Biochemist: The target is UDP-2-acetamido-3-amino-2,3-dideoxy-D-glucuronate N-acetyltransferase: MTDTTNRSASVFVHPTADVESGARIGDGTKVWHLAHVRSSAQVGAGCVIGRNVYVDAGVTVGDRVKIQNNVSVYQGVTIEDEVFVGPCAVFTNDFRPRAQNPDWTITPTMVRRGASIGANATLVCGIEVGEYAMIAAGSVVTKDVKPYQLVAGNPARPKGWVDEKGEVVSRDVDNPPVQA

The starting design is an antibody Fv: VH: QVQLQQSDAELVKPGASVKISCKASGYIDNNLEIHWAKQKPEQGLEWIGYIIILDGKTKYNEKFKGKATLTADKSSSTAYMQLNSLTSEDSAVYFCKRRLLKHWGQGTTLTVSS VL: DIQMTQSPASLSVSVGETVTITCRASENIVKALAWYQQKQGKSPQLLVYAASKLADGVPSRFSGSGSGTQYSLKINSLQSEDFGSYYCQHYFNKTHTFGGGTRLEIK

Structure prediction before any mutation:
């Protein structure tokens, strides 16, 4: 008897999850309850795909990424290695949404290596979140976030700088820190 | 692994235009971001700009605005760089690359000669 | 734009020596710095990203360090295959400027 699923023995997929044929999931990744990974989506190794997470067709998720419960990762979103996406974070991909717009196009979002997106944050499409940046919970991010930058609020504004462990190392928003 | 294959070497006259291609193949990201660099003989690298193939969005080094135009064909995963009003200063090897990846395109040699 | 000043421009050294190459950014780039190696006649290859993280397959004799505006690439116990040119590049914002390069030659 041959298992015809698209997963290796080291991948866990909960019985209630739907990993479509043609999706690629790397070794050691866990896909939890009610998650949906579309065809041609690519999820790296060692990831956690939380409950009710949606990974759209053609979306790329890197290695060692944690996507917490109730996140939809739409087409146009790229998530690099070691990113943390907090529960109920929201990505958009249509900058000028209308129910009746046959000319709409996908506007991309880039989330760079090691960045953290807080719970219930909204990322308005067309932005880049820099390496190891930290987006505070509940923020509405409408502009690019620099590497290691801490942003918060609605609309999100610079609040300081963090290190790779997420610890605040400076609250001087205009002057990124130097070696301590 | 994404591989980048560039078009063949070009020999052109001053004042002409040329279009160099960079085709991505293999494991392709949703938002393929292609950067371009120039290297004159025995000289260093200059960053020209990038294009995001999905939506055609570009960013240029100010030095190359008006000289270089970046375009893309999403259906073929190919980025293009057009160089206009060529002079001998444009003779160089031109590389394409992805952001922070180990391997670059093989380079395209442009020779501008009267 | 952020300017990258790389030194030295060239260096003659012997196999087995330790080499340090430096880059100074005109403003704080918060470790958003890469190092590339280019062997003669070849395309450049990534050595280091995030100032200190080695790319896959790069030997441990290479190390990167620095923060703020000052960054270094160190090569311990230089091997014959390490000769060539080295470039830093920042990627702190959407412009990705290279340093002027360092040519590493056999003494």
């Amino acid at each position: 008897m041959t298992d015809t699923t698209n997963r290796s023995a080291s991948v866990f997929v909960h019985p209630t999850a739907d990993v479509e044929s043609g999706a690629r999931i790397g070794d050691g990744t866990k896909v939890w309850h009610l998650a949906h990974v579309r065809s041609s989506a690519q999820v790296g190794a060692g990831c956690v795909i939380g409950r009710n997470v949606y990974v759209d067709a053609g979306v790329t998720v890197g290695d060692r990424v944690k996507i917490q419960n109730n996140v939809s990762v739409y087409q146009g979103v790229t998530i690099e290695d070691e990113v943390f996406v907090g529960p109920c974070a929201v990505f958009t991909n249509d900058f000028r949404p209308r129910a009746q717009n046959p000319d709409w196009t996908i506007t991309p979002t880039m989330v760079r290596r090691g960045a953290s997106i807080g719970a219930n944050a909204t990322l308005v499409c067309g932005i880049e979140v820099g390496e190891y940046a930290m987006i505070a919970a509940g923020s509405v991010v409408t502009k690019d976030v620099k590497p290691y930058q801490l942003v918060a609020g609605n609309p999100a504004r610079p609040k300081g700088w963090v290190d790779e462990k997420g610890e605040v190392v400076s609250r001087d928003v205009d002057n990124p820190p130097v070696q301590a | 692994q994404v591989q980048l294959q560039q078009s063949d070497a070009e020999l052109v006259k001053p004042g002409a235009s040329v279009k160099i291609s960079c085709k991505a193949s293999g494991y392709i990201d949703n938002n393929l971001e292609i950067h371009w660099a120039k290297q004159k003989p025995e000289q260093g690298l200059e960053w020209i700009g990038y294009i995001i193939i999905l939506d055609g969005k570009t960013k240029y080094n100010e030095k190359f605005k008006g000289k270089a135009t970046l375009t893309a064909d999403k259906s073929s995963s190919t980025a293009y760089m057009q160089l206009n009003s060529l002079t001998s200063e444009d003779s160089a090897v031109y590389f394409c690359k992805r952001r922070l990846l180990k391997h670059w395109g093989q380079g395209t040699t442009l020779t501008v000669s009267s | 734009d952020i300017q990258m000043t790389q030194s030295p421009a060239s260096l003659s050294v012997s196999v087995g020596e330790t080499v340090t190459i430096t880059c100074r950014a005109s403003e704080n780039i918060v470790k958003a710095l890469a190092w590339y190696q280019q062997k003669q006649g070849k395309s450049p290859q990534l050595l280091v990203y995030a100032a200190s993280k080695l790319a896959d397959g790069v030997p441990s004799r290479f190390s990167g360090s620095g923060s703020g505006t000052q960054y270094s690439l160190k090569i311990n116990s230089l091997q014959s295959e390490d000769f060539g040119s080295y470039y830093c590049q920042h990627y702190f914002n959407k412009t990705h400027t290279f340093g002027g390069g360092t040519r590493l030659e056999i003494k």

Its heavy and light chains are marked H: and L:, target residues have no prefix, and each chain is numbered sequentially. How does it sit?

Structural biologist: H:Asn31 hydrogen-bonds to Gly76 and Thr78, H:Glu33 pairs with Arg112, and H:Arg99 reaches a cluster of glutamates. The light chain covers Lys146 to Tyr148 and Pro176. All structures and binding changes here are computed predictions, not measurements.

Biochemist: That is our template until something beats it. H:L100H replaces a CDR-H3 leucine that grazes Glu131. Would it hurt the grip?

Structural biologist: Yes, predicted binding weakens sharply, with no reliable placement on the target. So faint a contact doesn't explain the loss.

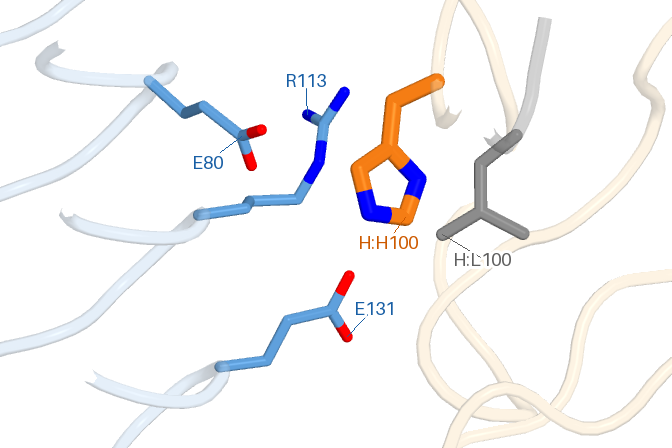
H:L100H, with the old side chain gray, the new one orange, and target residues Glu80, Arg113 and Glu131 blue. Each close-up shows one of several predicted models, with close polar atoms joined by dashes; the discussion ignores those that don't recur across predictions.

Biochemist: H:N31R+H:D55T changes the CDR-H1 asparagine bonded to Gly76 and Thr78, and a CDR-H2 aspartate against Pro108. Is affinity lost or gained?

Structural biologist: Much of the predicted affinity is lost, and the pose becomes uncertain. Arginine may be too long for those hydrogen bonds, though either swap could be responsible.

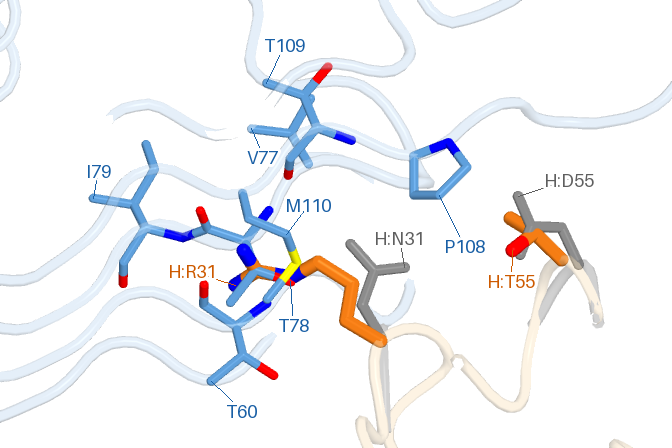
H:N31R+H:D55T overlaid on the template's pose, near Thr78, Pro108 and Met110.

Biochemist: L:V30W enlarges a CDR-L1 valine resting on Tyr148 and Pro176. How does it rank?

Structural biologist: Far below the template in predicted binding, without a convincing fit. The indole probably needs more room than this spot offers.

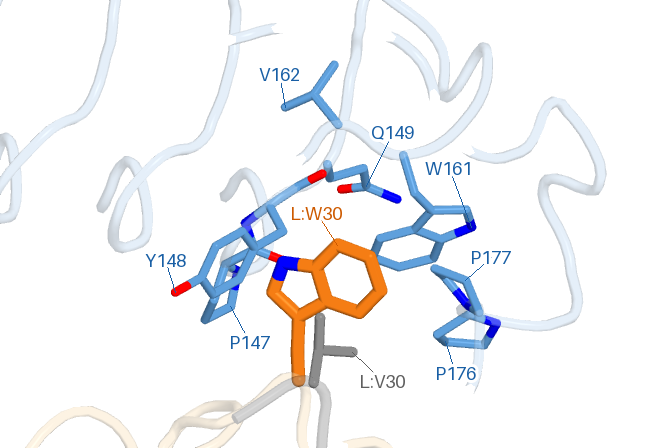
L:V30W overlaid on the template's pose, near Tyr148, Trp161 and Pro176.

Biochemist: L:Asn28 hydrogen-bonds to the backbone of Pro176 and Pro177, while L:Phe92 in CDR-L3 lies against Lys146 and Pro147. Does L:N28Y+L:F92Y bind less well?

Structural biologist: Yes, far less well as modelled, and its position is unresolved. Losing the asparagine's bonds is plausible as a cause, but the added hydroxyl at L:92 could also matter.

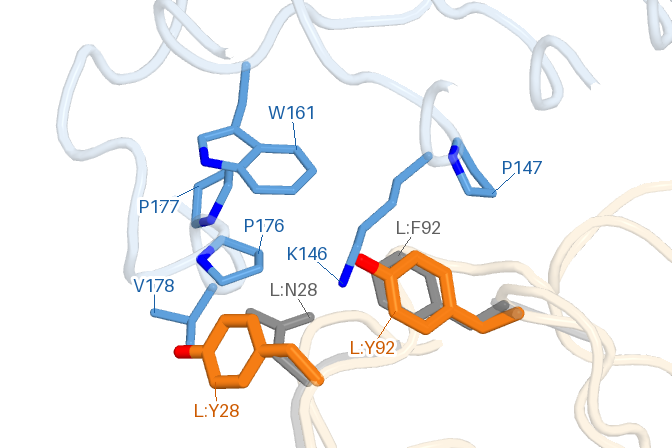
L:N28Y+L:F92Y overlaid on the template's pose, near Lys146, Pro147 and Pro176.

Biochemist: H:D29F+H:N31Y puts rings where aspartate touches Thr60 and asparagine meets Gly76, Thr78 and Met110. What happens to the interaction?

Structural biologist: It is predicted to loosen greatly, leaving no dependable pose. Tyrosine may disrupt the small amide's bonding, although neither swap is isolated.

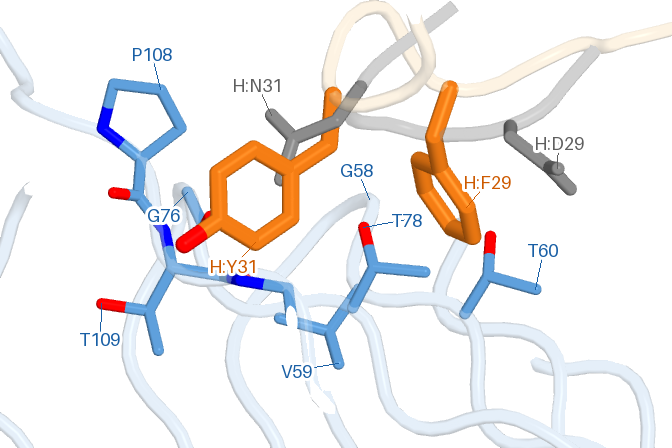
H:D29F+H:N31Y overlaid on the template's pose, near Thr60, Gly76 and Thr78.

Biochemist: H:Ile28 brushes Gln42, L:Asn28 holds the backbone at Pro176 and Pro177, and framework L:Tyr49 leans on Arg113. Would H:I28S+L:N28D+L:Y49N compromise the hold?

Structural biologist: Yes, severely, according to the prediction, which can't place this design reliably. Aspartate lacks asparagine's side-chain hydrogen-bond donor, and Arg113 loses an aromatic partner; either might contribute.

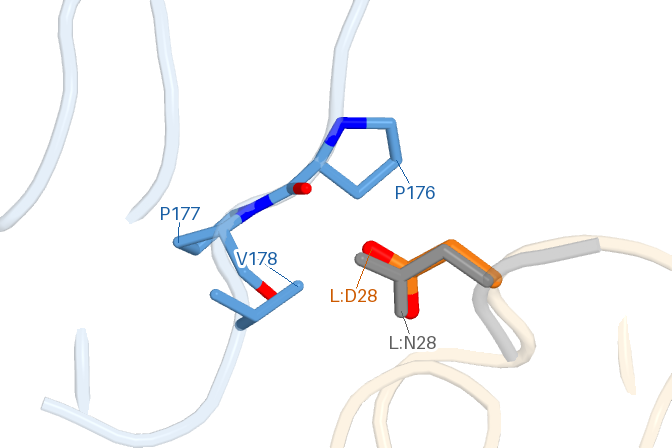
L:N28D overlaid on the template's pose, near Pro176, Pro177 and Val178.

Biochemist: H:N30L replaces a CDR-H1 asparagine lying against Gly58. Would that hurt the grip?

Structural biologist: Yes, modelled binding is much weaker, with no clear pose. A greasy, branched side chain may suit the polar backbone there poorly.

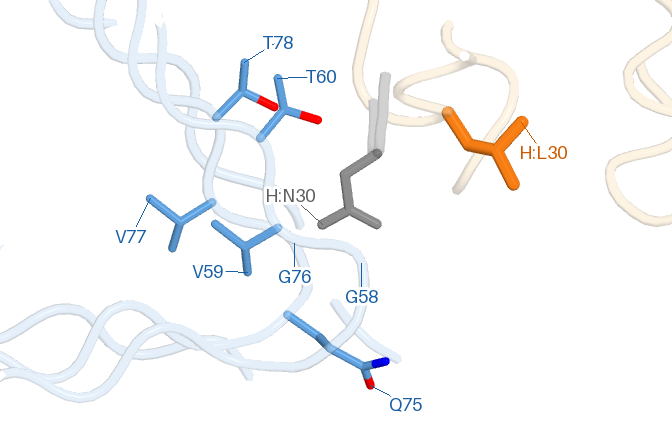
H:N30L overlaid on the template's pose, near Gly58, Thr60 and Gly76.

Biochemist: H:L101H changes a CDR-H3 leucine with no lasting target contact. Does it lose or gain affinity?

Structural biologist: It gains greatly in predicted affinity and becomes the template. Histidine makes no lasting contact either, and H:Arg99 loses its salt bridge to Glu80. The contacts don't explain the gain; an effect on loop shape is possible.

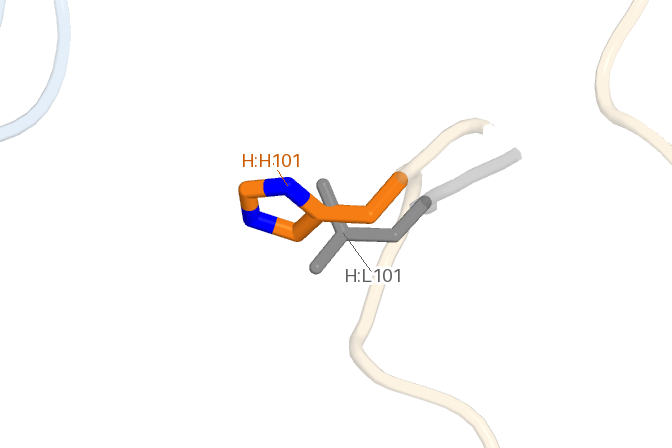
H:L101H, with no target residue near enough to draw.

Biochemist: H:Asn31 now bonds to Thr109 too, L:Tyr91 touches Glu131, and L:Phe92 still covers Lys146 and Pro147. Where does H:N31S+L:Y91Q+L:F92K rank?

Structural biologist: Far below the new template in computed binding, with no trustworthy placement. Serine may fall short of asparagine's partners, aromatic surface disappears, and lysine could repel Lys146.

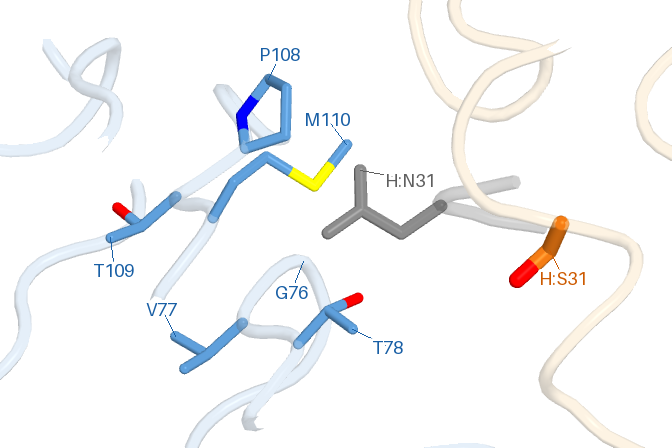
H:N31S overlaid on the template's pose, near Gly76, Thr78 and Thr109.

Biochemist: H:Ile28 skims Gln42, while H:Arg99 in CDR-H3 pairs with Glu128 and Glu131 but lies against the like-charged Arg112. Does H:I28V+H:R99Y bind less well?

Structural biologist: Yes, predicted binding falls. Valine still skims Gln42, tyrosine rests on Arg112, and L:Tyr91 gains a hydrogen bond to Glu131. In this setting, that may not repay losing the salt bridges and H:Ile52's contact with Met110.

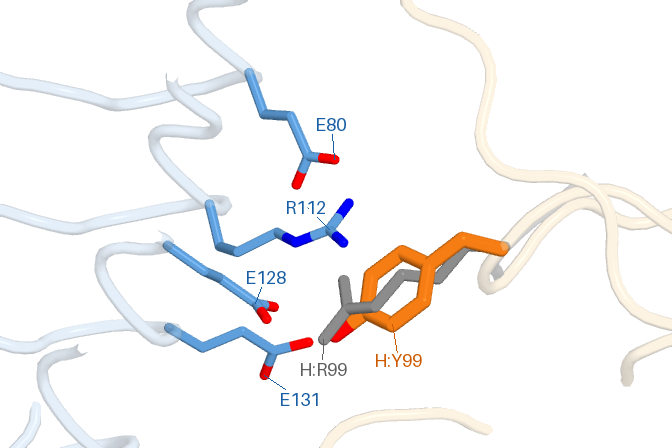
H:R99Y with Glu80, Arg112, Glu128 and Glu131.

Biochemist: H:R99Y+L:F92Y replaces that same arginine and the phenylalanine on Lys146 and Pro147. What does that do?

Structural biologist: The modelled interaction loosens drastically, and the pose is uncertain. Both designs carrying L:F92Y fare badly, suggesting an unwelcome hydroxyl, though it never appears alone.

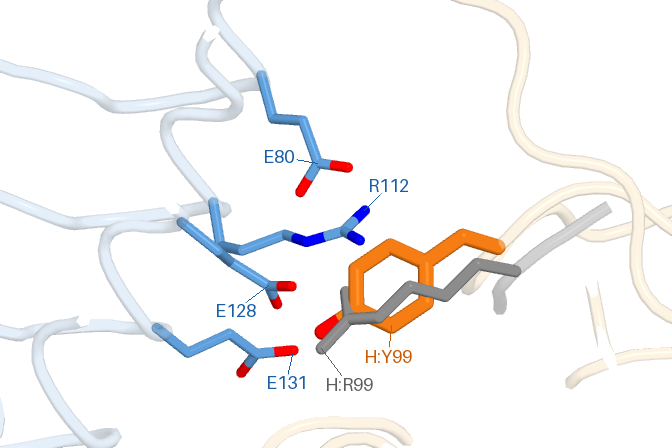
H:R99Y beside Arg112, Glu128 and Glu131.

Biochemist: H:N31Y+H:L54Y+L:K31I changes the asparagine bonded to Gly76, Thr78 and Thr109, a CDR-H2 leucine on Ile106, and a CDR-L1 lysine on Ala180. Would the hold suffer?

Structural biologist: Yes, a large loss is expected. H:Tyr54 touches Ile106 and Pro108, and L:Ile31 meets Tyr148. H:Tyr31 lies against Thr78 and Met110 without the old hydrogen bonds, a likely cost. H:Ile52 also leaves Met110, and H:Arg99 loses Glu128.

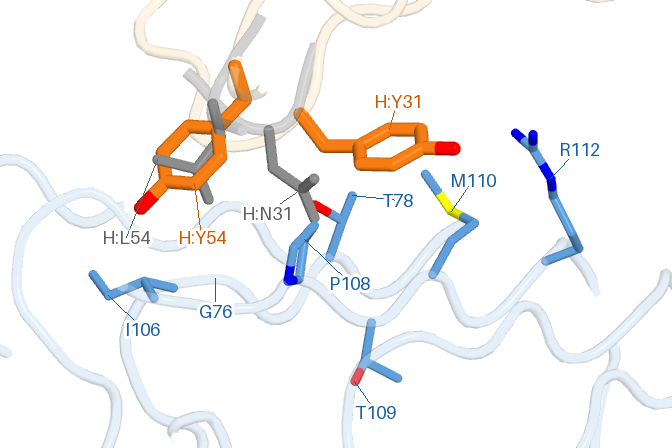
H:N31Y+H:L54Y with Thr78, Ile106, Pro108 and Met110.

Biochemist: In CDR-H1, H:I28V+H:L32E trims the isoleucine grazing Gln42 and replaces a leucine lacking any regular target contact. Is binding weaker?

Structural biologist: No, this design is predicted to bind better and becomes the template. Valine still grazes Gln42, and glutamate finds no stable target partner. H:Asn31 and H:Ile52 lose Met110, and H:Arg99 loses Glu128, so the contacts leave the gain unexplained.

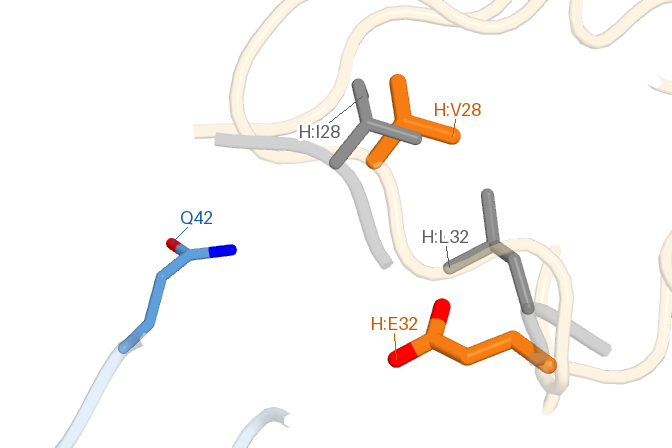
H:I28V+H:L32E with Gln42.

Biochemist: Now H:Asp29 touches Thr60 and bonds to Thr78, H:Arg99 pairs with Glu131 beside Arg112, and L:Ala32 in CDR-L1 has no consistent contact. Would H:D29F+H:R99Y+L:A32V hurt the grip?

Structural biologist: No, the predicted grip improves, and these swaps are kept. L:Val32 reaches Pro147 and Tyr148, H:Tyr99 rests on Arg112, and H:Phe29 makes no persistent contact. H:Val28 gains Thr60 and H:Asn31 bonds to Gly58 and Thr60, while H:Tyr27 lets go of Arg24 and its packing against Gln42. Added nonpolar contact and less charge repulsion may help, but both heavy-chain swaps also occur in losing designs, so context probably matters.

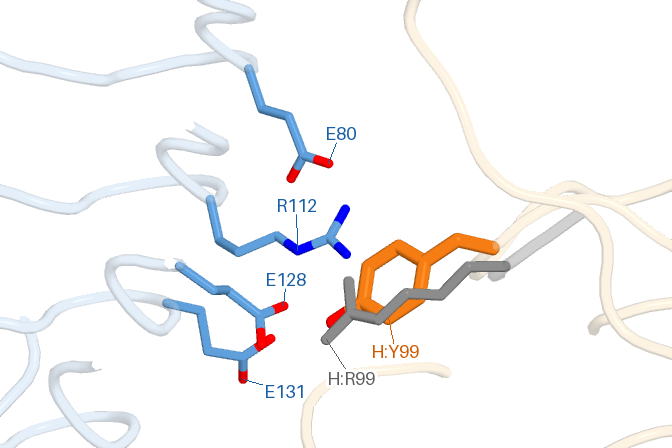
H:R99Y among Glu80, Arg112, Glu128 and Glu131.

Biochemist: Which design is best overall?

Structural biologist: H:I28V+H:D29F+H:L32E+H:R99Y+H:L101H+L:A32V, with a confidently modelled interface and far better predicted binding than the start: VH: QVQLQQSDAELVKPGASVKISCKASGYVFNNEEIHWAKQKPEQGLEWIGYIIILDGKTKYNEKFKGKATLTADKSSSTAYMQLNSLTSEDSAVYFCKRYLHKHWGQGTTLTVSS VL: DIQMTQSPASLSVSVGETVTITCRASENIVKVLAWYQQKQGKSPQLLVYAASKLADGVPSRFSGSGSGTQYSLKINSLQSEDFGSYYCQHYFNKTHTFGGGTRLEIK

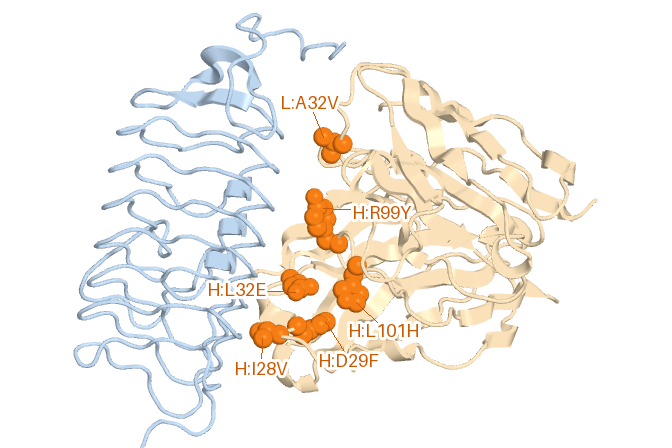
The final complex, with the target pale blue, the binder pale orange and the changed side chains as orange spheres.

Biochemist: So what does this target want?

Structural biologist: The predictions favor small amides at H:31, bonding to Gly58, Thr60 and Thr78, and at L:28, bonding to the Pro176 and Pro177 backbone. They favor compact valines at L:30 and L:32 around Tyr148, and aromatics at L:49, L:91 and L:92 against Arg113, Glu131 and Pro147 respectively. Charges pair H:Glu33 with Arg112, L:Lys53 with Glu164, and L:Lys94 with Glu128 and Asp144. Histidine at H:101 seems to help indirectly, while tyrosine at H:99 succeeds only in one combination.

They disfavor tryptophan at L:30, leucine at H:30 and histidine at H:100. Every design replacing H:Asn31, L:Asn28 or L:Phe92 also has much weaker predicted binding, though always alongside other swaps, so those residues look safest left alone.